Target, a HIRAN domain protein from Selenomonas: MQLTKGMPSALVGAWGGDTLPPAPFAQEIYLTHFPIAGAYYVEGWGDLVKDMRAGDMLNLLREPENEHDTYAIKVVDAAQKKLGYMPRRMNHIPARLMDAGKLLYVKITQVDADDLVMELDLFLRE

Starting design, an 82-residue minibinder: GKEELKEAIKEFIEEMKKAKKKGDIEDFYDAALLAIVKLYSKGFNEDYIRKIQKLAHDVLETGDKEIMSEIIEFLEKILKKL

A model of the two together, with the target as the first chain:
Amino acid sequence: MQLTKGMPSALVGAWGGDTLPPAPFAQEIYLTHFPIAGAYYVEGWGDLVKDMRAGDMLNLLREPENEHDTYAIKVVDAAQKKLGYMPRRMNHIPARLMDAGKLLYVKITQVDADDLVMELDLFLRE
Amino acid sequence: GKEELKEAIKEFIEEMKKAKKKGDIEDFYDAALLAIVKLYSKGFNEDYIRKIQKLAHDVLETGDKEIMSEIIEFLEKILKKL
């Protein structure tokens, strides 16, 4: 029997933890979850998101020139087209982190092109 | 170091208490997010951070002052063990 060939890695490493070094920096930190805001006002939104799936990453862009919300954060696709915003009630700390040079991005947890729904997890890369 | 973390957590707790007293859900949520970032940057246990994240989201959804108190008490316990 060829145990070393088919042996689970956990068994080989005696996965008691001392064979794995601590993770280095540059970790992905989950901050919060939010529904996209303002999808209704984006013309052709369904077509923009039709090929998007849970797990897909999307970029964030600050919109400090927004006269109605100086903390505005746009959620954008790969072509930088606006899909909507992070909700105003939730954007203060994320906006300040971005303005301080921190990298923030989102991952889709649910999207429904017909119902104009997109649920997002917010991450900080340290 | 450790003293810097203690002082930061004390500050966040005081901000949360002020926000809870005023019923200011957004200020409470902001303080909770800052606490999450600070604890994470210091390598704090992820399970504790996830608990704060979930409770903070619940506060944002409900405005429930009992949940606000739960977060404050949890942070106070963490502070005592530092």
């Amino acid at each position: 029997m060829q145990l070393t060939k088919g042996m689970p890695s956990a068994l080989v490493g005696a996965w008691g933890g001392d064979t794995l070094p601590p993770a280095p920096f540059a970790q992905e930190i989950y901050l919060t979850h939010f529904p996209i805001a303002g999808a209704y006002y984006v013309e052709g939104w369904g077509d923009l998101v039709k090929d998007m799936r849970a797990g897909d990453m999307l970029n964030l862009l600050r919109e400090p020139e927004n006269e109605h919300d100086t903390y505005a954060i746009k959620v954008v696709d790969a072509a930088q087209k606006k899909l909507g915003y992070m909700p105003r009630r939730m954007n203060h700390i994320p906006a300040r982190l971005m303005d301080a040079g921190k990298l923030l991005y989102v991952k889709i947890t649910q999207v429904d092109a017909d119902d104009l729904v997109m649920e997002l997890d917010l991450f900080l890369r340290e | 170091g450790k003293e810097e973390l203690k002082e930061a957590i004390k500050e966040f707790i005081e901000e949360m208490k002020k926000a809870k007293k005023k019923g200011d859900i957004e200020d409470f949520y902001d303080a909770a997010l800052l606490a999450i970032v600070k604890l994470y940057s210091k390598g704090f246990n992820e399970d504790y951070i996830r608990k704060i994240q979930k409770l903070a989201h619940d506060v944002l959804e409900t405005g429930d002052k009992e949940i606000m108190s739960e977060i404050i008490e949890f942070l106070e316990k963490i502070l005592k063990k530092l």

The site on the target spans strand residues Glu28 to Pro35 and Leu124, helical residues His92, Ile93, Pro94 and Leu97, and loop residues Gln27, Arg89, Met90, Lys102 and Glu126. The binder meets it with its second and third helices. Every structure and binding effect described here is inferred by computation, and none has been observed in an experiment. Each mutant is made from, and compared with, the best design so far, called the working design.

What happens with Q53R, in the binder's third helix?

Predicted binding is stronger. Gln53 hydrogen-bonds to the backbone of the target's Tyr30 and rests against that residue. Arginine preserves both interactions and also reaches the target's Leu31. Its longer side chain probably helps by covering more of the strand while still offering a hydrogen-bond donor. This mutant becomes the working design.

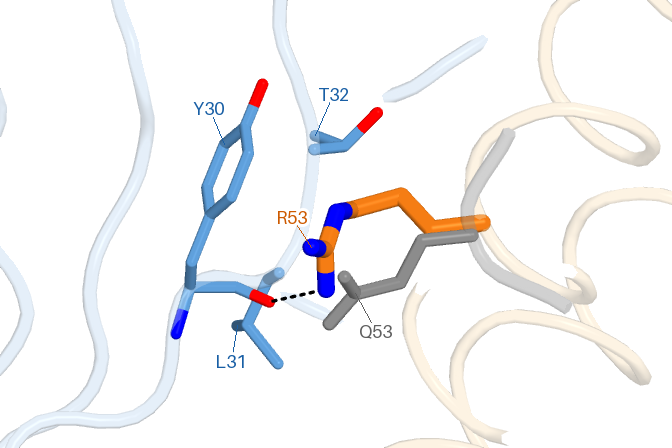
Q53R beside the target's Tyr30, Leu31 and Thr32, with the old side chain gray, the new one orange and target residues blue. These views use one predicted model apiece and draw its polar contacts as dashes; only those that persist from model to model count as bonds in the text.

How does the design respond to Y29T/Y40F/R53M?

Computed binding goes down sharply. In the working design, the binder's Tyr29 hydrogen-bonds to the target's Thr32 and lies against Met90, while its Tyr40 hydrogen-bonds to the target's Gln27. Threonine is much shorter than tyrosine, phenylalanine lacks the hydroxyl, and methionine cannot donate Arg53's hydrogen bond. The mutant has no reliable modelled placement, so the damage cannot be traced to one change. None is kept.

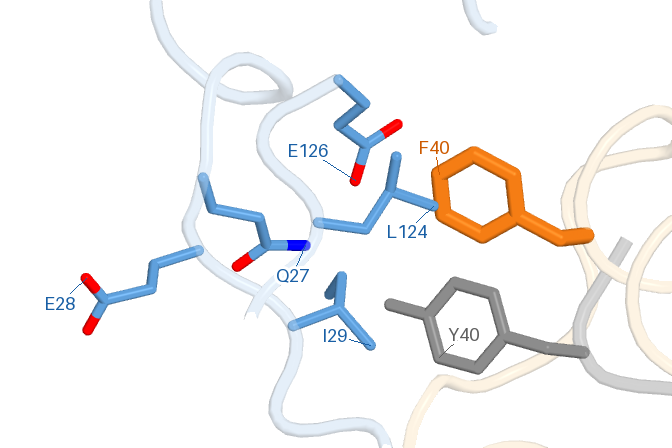
Y40F with the target's Gln27, Glu28, Ile29, Leu124 and Glu126.

What is the effect of E26A/R53L?

The pair is predicted to be strongly deleterious and is dropped. Glu26, in the binder's second helix, forms a salt bridge with the target's Arg89, which alanine cannot do. Leucine at binder position 53 has no polar group to offer the target's Tyr30 backbone. Either loss could matter, and the prediction yields no trustworthy arrangement from which to judge.

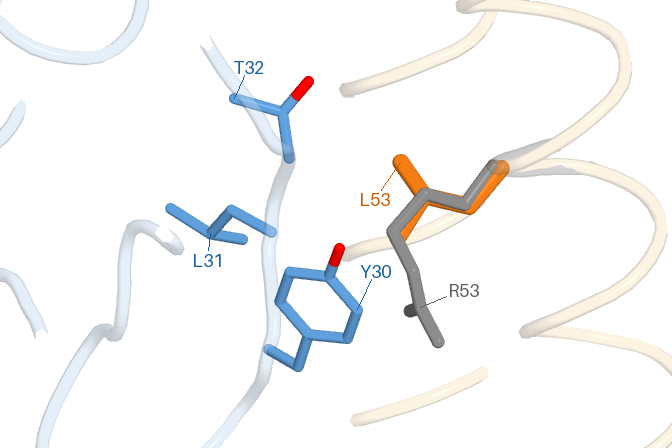
R53L, overlaid on the earlier design's pose, near the target's Tyr30, Leu31 and Thr32.

And if the changes are E26A/D30A?

The modelled interface deteriorates severely, and it is unclear where the binder would sit. Besides the salt bridge to the target's Arg89, this mutant gives up the side chain of binder Asp30, which hydrogen-bonds to the target's His92 and touches Ile93. Trimming both acids to methyl groups plausibly leaves this end of the second helix with too little hold. The working design stands.

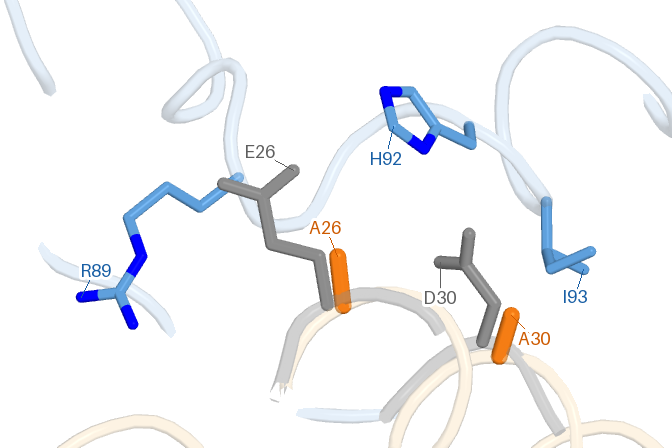
E26A and D30A, superimposed on the earlier pose, with the target's Arg89, His92 and Ile93.

What does Y40F do alone?

It is predicted to be neutral. The hydrogen bond from binder Tyr40 to the target's Gln27 disappears, but the ring still leans on the target's Ile29. The hydroxyl therefore seems dispensable, which points to Y29T, R53M or the combination as the cause of the earlier triple mutant's decline. With nothing gained, Tyr40 stays for now.

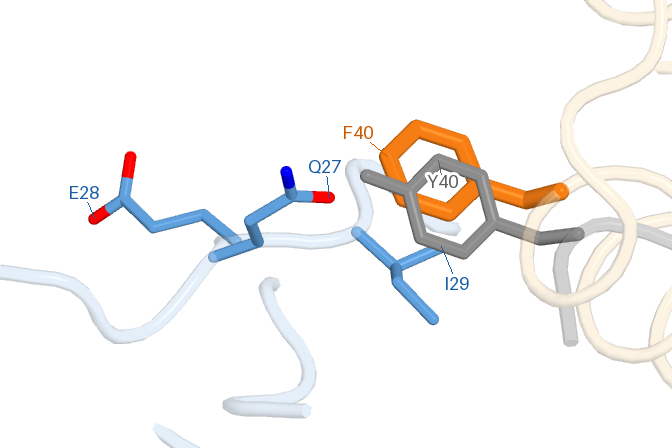
Y40F next to the target's Gln27, Glu28 and Ile29.

Where does E26L/L60M lead?

Predicted binding is much weaker. Binder Leu26 still touches the target's Arg89 but cannot form the salt bridge. In the third helix, Leu60 sits against the target's Arg89 and Met90 and makes a backbone hydrogen bond to Arg89, whereas Met60 makes no lasting contact. Binder Asp30 also loses its bond to the target's His92. A new contact between binder Leu33 and target Leu31 apparently cannot offset this loosening, and both changes are discarded.

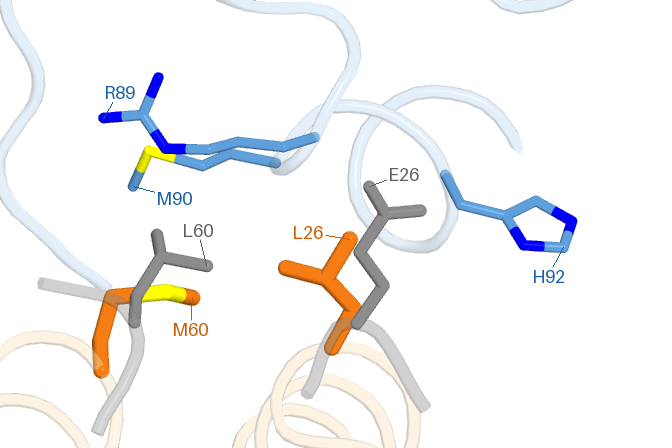
E26L and L60M with the target's Arg89, Met90 and His92.

How does L60V compare with the working design?

Computed binding goes down. The shorter valine still meets the target's Met90, but both the side-chain contact and the backbone hydrogen bond to Arg89 are gone. Valine has the same backbone groups as leucine, so the missing bond suggests a small difference in how the helix sits in this particular design. Leu60 is retained.

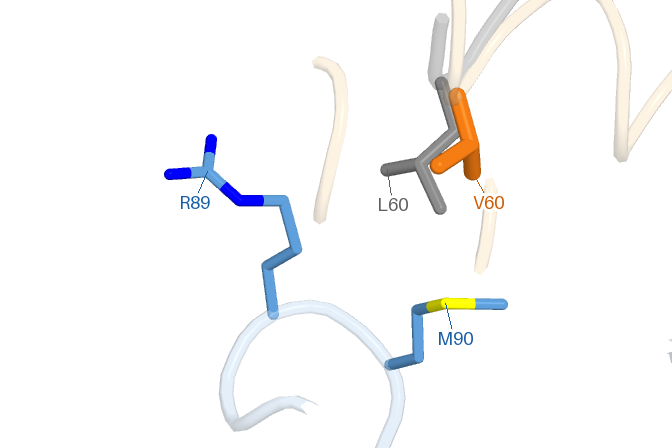
L60V facing the target's Arg89 and Met90.

What follows from D30F/L33H/R53L?

The modelled interface deteriorates greatly, leaving no dependable bound structure. On the binder, a bulky ring replaces the aspartate that bonds to the target's His92, a polar histidine replaces the leucine against the target's Ile93, and position 53 loses its hydrogen-bond donor. Each is a plausible mismatch, but their effects cannot be separated. The mutant is set aside.

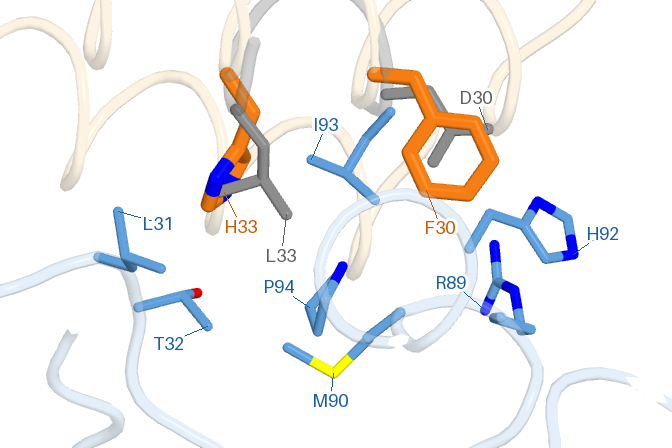
D30F and L33H, placed on the earlier pose, among the target's Leu31, Thr32, Arg89, Met90, His92, Ile93 and Pro94.

What comes of S41R/H57Y?

Together they are predicted to be beneficial. Ser41, in the binder's second helix, has no regular partner, whereas arginine reaches the target's Glu126 and forms a salt bridge, despite coming near the positively charged Lys102. In the third helix, His57 only grazes the target's His33, while the larger tyrosine settles against Met90, whose side chain suits an aromatic ring. Either gain could account for the result, and both changes enter the working design.

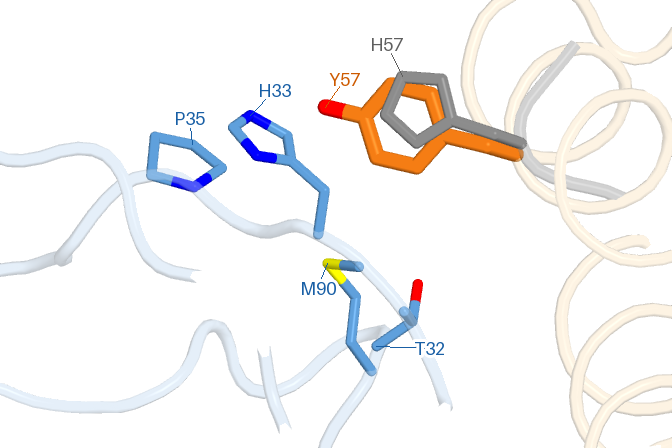
H57Y, with the old binder overlaid on the new pose, near the target's Thr32, His33, Pro35 and Met90.

How does I25Y/D27Y/R53V fare?

Predicted binding is far weaker. Neither new tyrosine in the binder's second helix engages the target. Val53 still touches the target's Tyr30, Leu31 and Thr32, but the hydrogen bond to the Tyr30 backbone is lost. The binder shifts, gaining a salt bridge from its Glu61 to the target's Arg89 while its Glu26 contact and Leu60 backbone bond to that arginine vanish. Nonpolar contact at position 53 may be no substitute for a donor, although the tyrosines could share the blame. Nothing is carried forward.

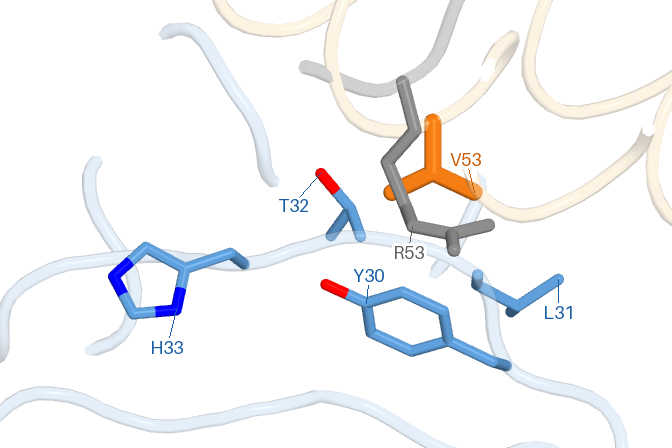
R53V along the target's Tyr30, Leu31, Thr32 and His33.

What about E15D/E26H/A31L?

This set is predicted to be deleterious and is not adopted. Binder positions 15, in the first helix, and 31, in the second, have no persistent contact with the target before or after. His26 trades the salt bridge with the target's Arg89 for a hydrogen bond to its backbone. The binder also moves, losing the bond from its Asp30 to the target's His92 and the close fit of its Arg41 against Glu126. Those losses may outweigh the new bond, but which change drives the movement is unknown.

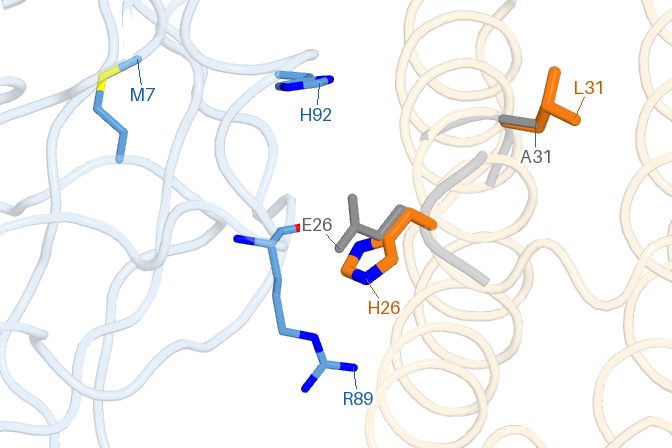
E26H and A31L with the target's Met7, Arg89 and His92.

What does V37I/Y40F do to the interface?

The modelled interface improves. Val37, in the binder's second helix, touches the target's Leu124, and isoleucine's extra carbon extends that contact to Leu31. Binder Leu33 now meets the same Leu31. Phe40 stays against the target's Ile29, giving up a hydrogen bond that Tyr40 makes in this background to the Glu28 backbone. Since Y40F alone is neutral in an earlier design, fuller hydrophobic packing by Ile37 is the likelier source of the gain. Both changes join the working design.

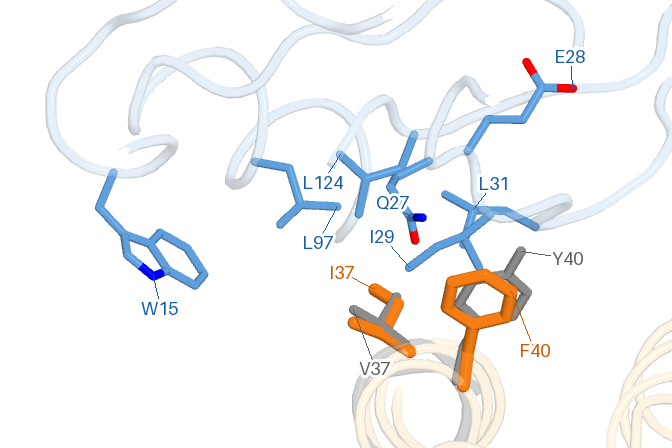
V37I and Y40F amid the target's Trp15, Gln27, Glu28, Ile29, Leu31, Leu97 and Leu124.

What is predicted for R53Y/Y57M?

Computed binding drops steeply, with no convincing placement of the binder. Arg53 runs along the target's Tyr30 to Thr32, and a rigid tyrosine may be unable to follow that path and bond to the backbone. Methionine removes the ring that binder Tyr57 sets against the target's His33 and Met90. Both third-helix contacts are altered at once, so neither can be singled out. The working design is unchanged.

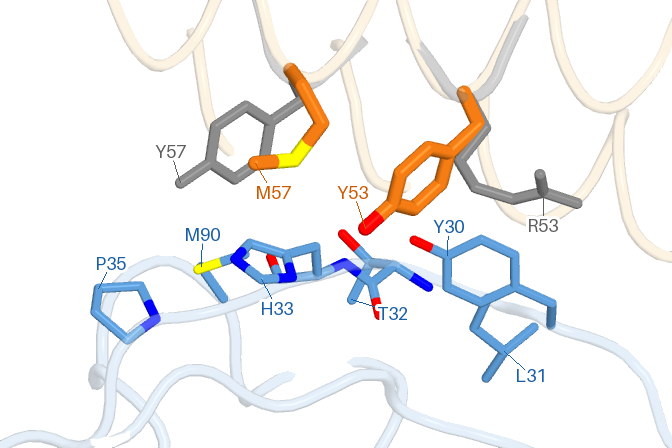
R53Y and Y57M, mapped onto the earlier pose, with the target's Tyr30, Leu31, Thr32, His33, Pro35 and Met90.

What does L60V do in the present working design?

Here it is predicted to be neutral. Valine again touches the target's Met90 and loses side-chain contact with Arg89, but this time the backbone hydrogen bond survives. Binder Leu33 also gains contact with the target's Ile93 and Pro94, which may compensate. The cost of a change evidently depends on the surrounding design. Leu60 remains in place.

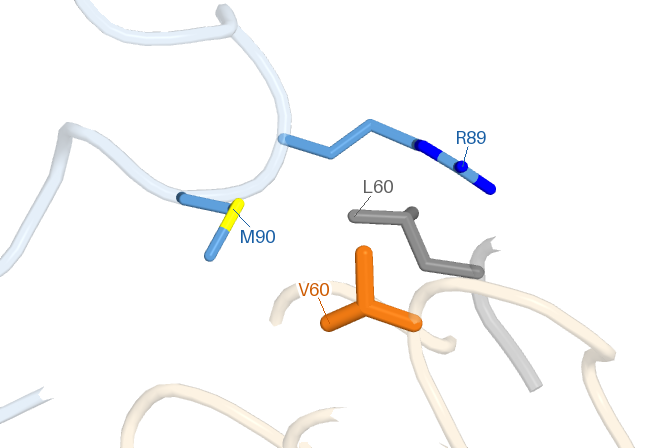
L60V alongside the target's Arg89 and Met90.

How does I37M/Y57F turn out?

Predicted binding is weaker. Binder Met37 keeps the contacts with the target's Leu31 and Leu124 and adds Leu97, while binder Phe57 holds on to the target's Met90 but loses His33. Binder Arg41 is no longer close to the like charge of the target's Lys102. Some of this looks favorable, so the contacts explain the result poorly, though methionine's flexibility or the lost His33 contact might contribute. Neither change is kept.

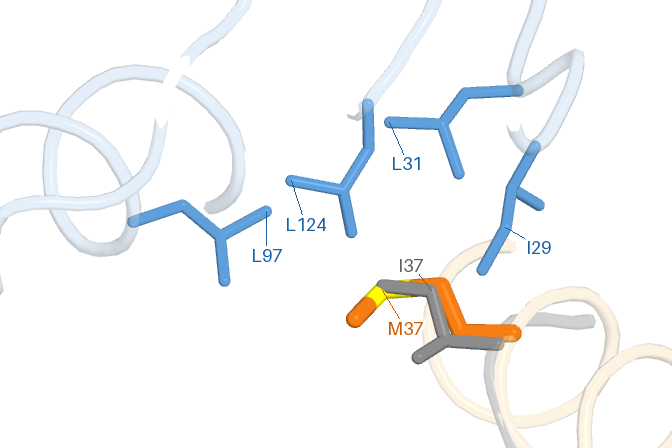
I37M near the target's Ile29, Leu31, Leu97 and Leu124.

What is the result of I25A/E26I/L60V?

Computed binding goes up. Binder position 25 stays clear of the target. Ile26 lies against the target's Arg89, as Glu26 does in the working design, where no salt bridge is now seen. Val60 touches both Arg89 and Met90, though without the backbone hydrogen bond. Binder Tyr29 adds packing against the target's Thr32, and binder Leu33 trades the target's Leu31 for Ile93. The binder may simply seat better overall, but no single change can take the credit. All three pass into the working design.

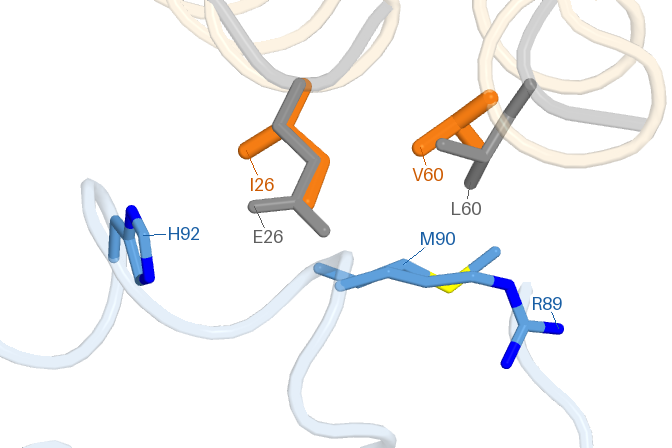
E26I and L60V with the target's Arg89, Met90 and His92.

What happens with L33K/F40V?

The pair is predicted to be highly deleterious, and no credible complex emerges. Binder Leu33 nestles against the target's Ile93 and Pro94, a nonpolar surface where lysine's charge would probably be costly to bury. Valine at binder position 40 may be too short to replace the ring against the target's Ile29. Either could be responsible, and both are rejected.

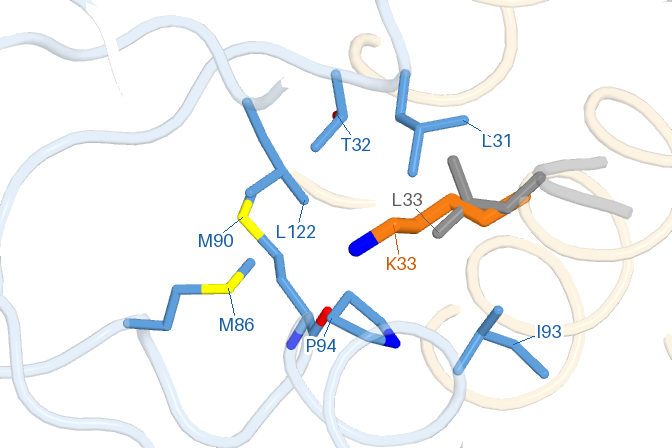
L33K, set onto the earlier pose, among the target's Leu31, Thr32, Met86, Met90, Ile93, Pro94 and Leu122.

The best design overall carries I25A/E26I/V37I/Y40F/S41R/Q53R/H57Y/L60V. Its predicted binding is much stronger than that of the starting design, and its interface is modelled with confidence.

Final design: GKEELKEAIKEFIEEMKKAKKKGDAIDFYDAALLAIIKLFRKGFNEDYIRKIRKLAYDVVETGDKEIMSEIIEFLEKILKKL

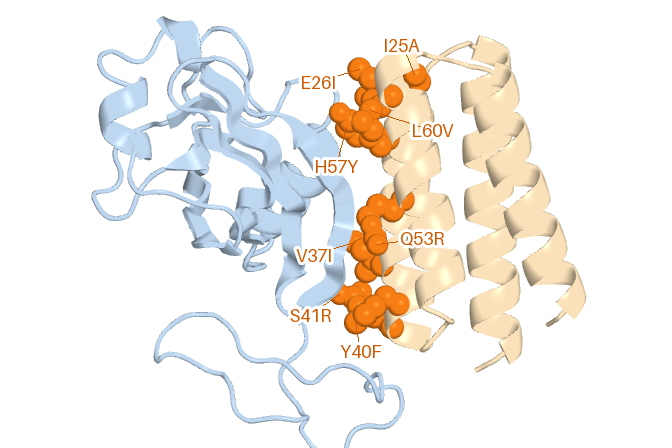
The whole final complex, with the target pale blue, the binder pale orange and side chains that differ from the start as orange spheres.

For this target, the predictions favor a nonpolar center on the binder's second helix: Leu33 and Leu34 against the target's Ile93, Ile37 against its Leu31 and Leu124, and an aromatic ring at position 40 against its Ile29, with no need for a hydroxyl. Around that center, they favor a long hydrogen-bond donor, Arg53, for the target's Tyr30 backbone. Binder Tyr29 and Tyr57 cover the target's Met90 while reaching Thr32 and His33 respectively, and binder Arg41 pairs with the target's Glu126.

The target's Arg89 accepts more than one arrangement. In the final model, the binder's branched Ile26 and Val60 lie against it and Glu61 supplies the salt bridge. Binder Asp30 remains against the target's Ile93, though its bond to His92 is no longer seen.

The predictions argue most consistently against replacing the binder's Arg53 with a hydrophobic or aromatic residue. They also disfavor polar or charged residues at position 33, shrinking Tyr29 or the ring at 40, removing Asp30, and methionine at 37, 57 or 60. Each of these warnings comes from mutants with several changes, so it is less certain than the effect of a change tested alone.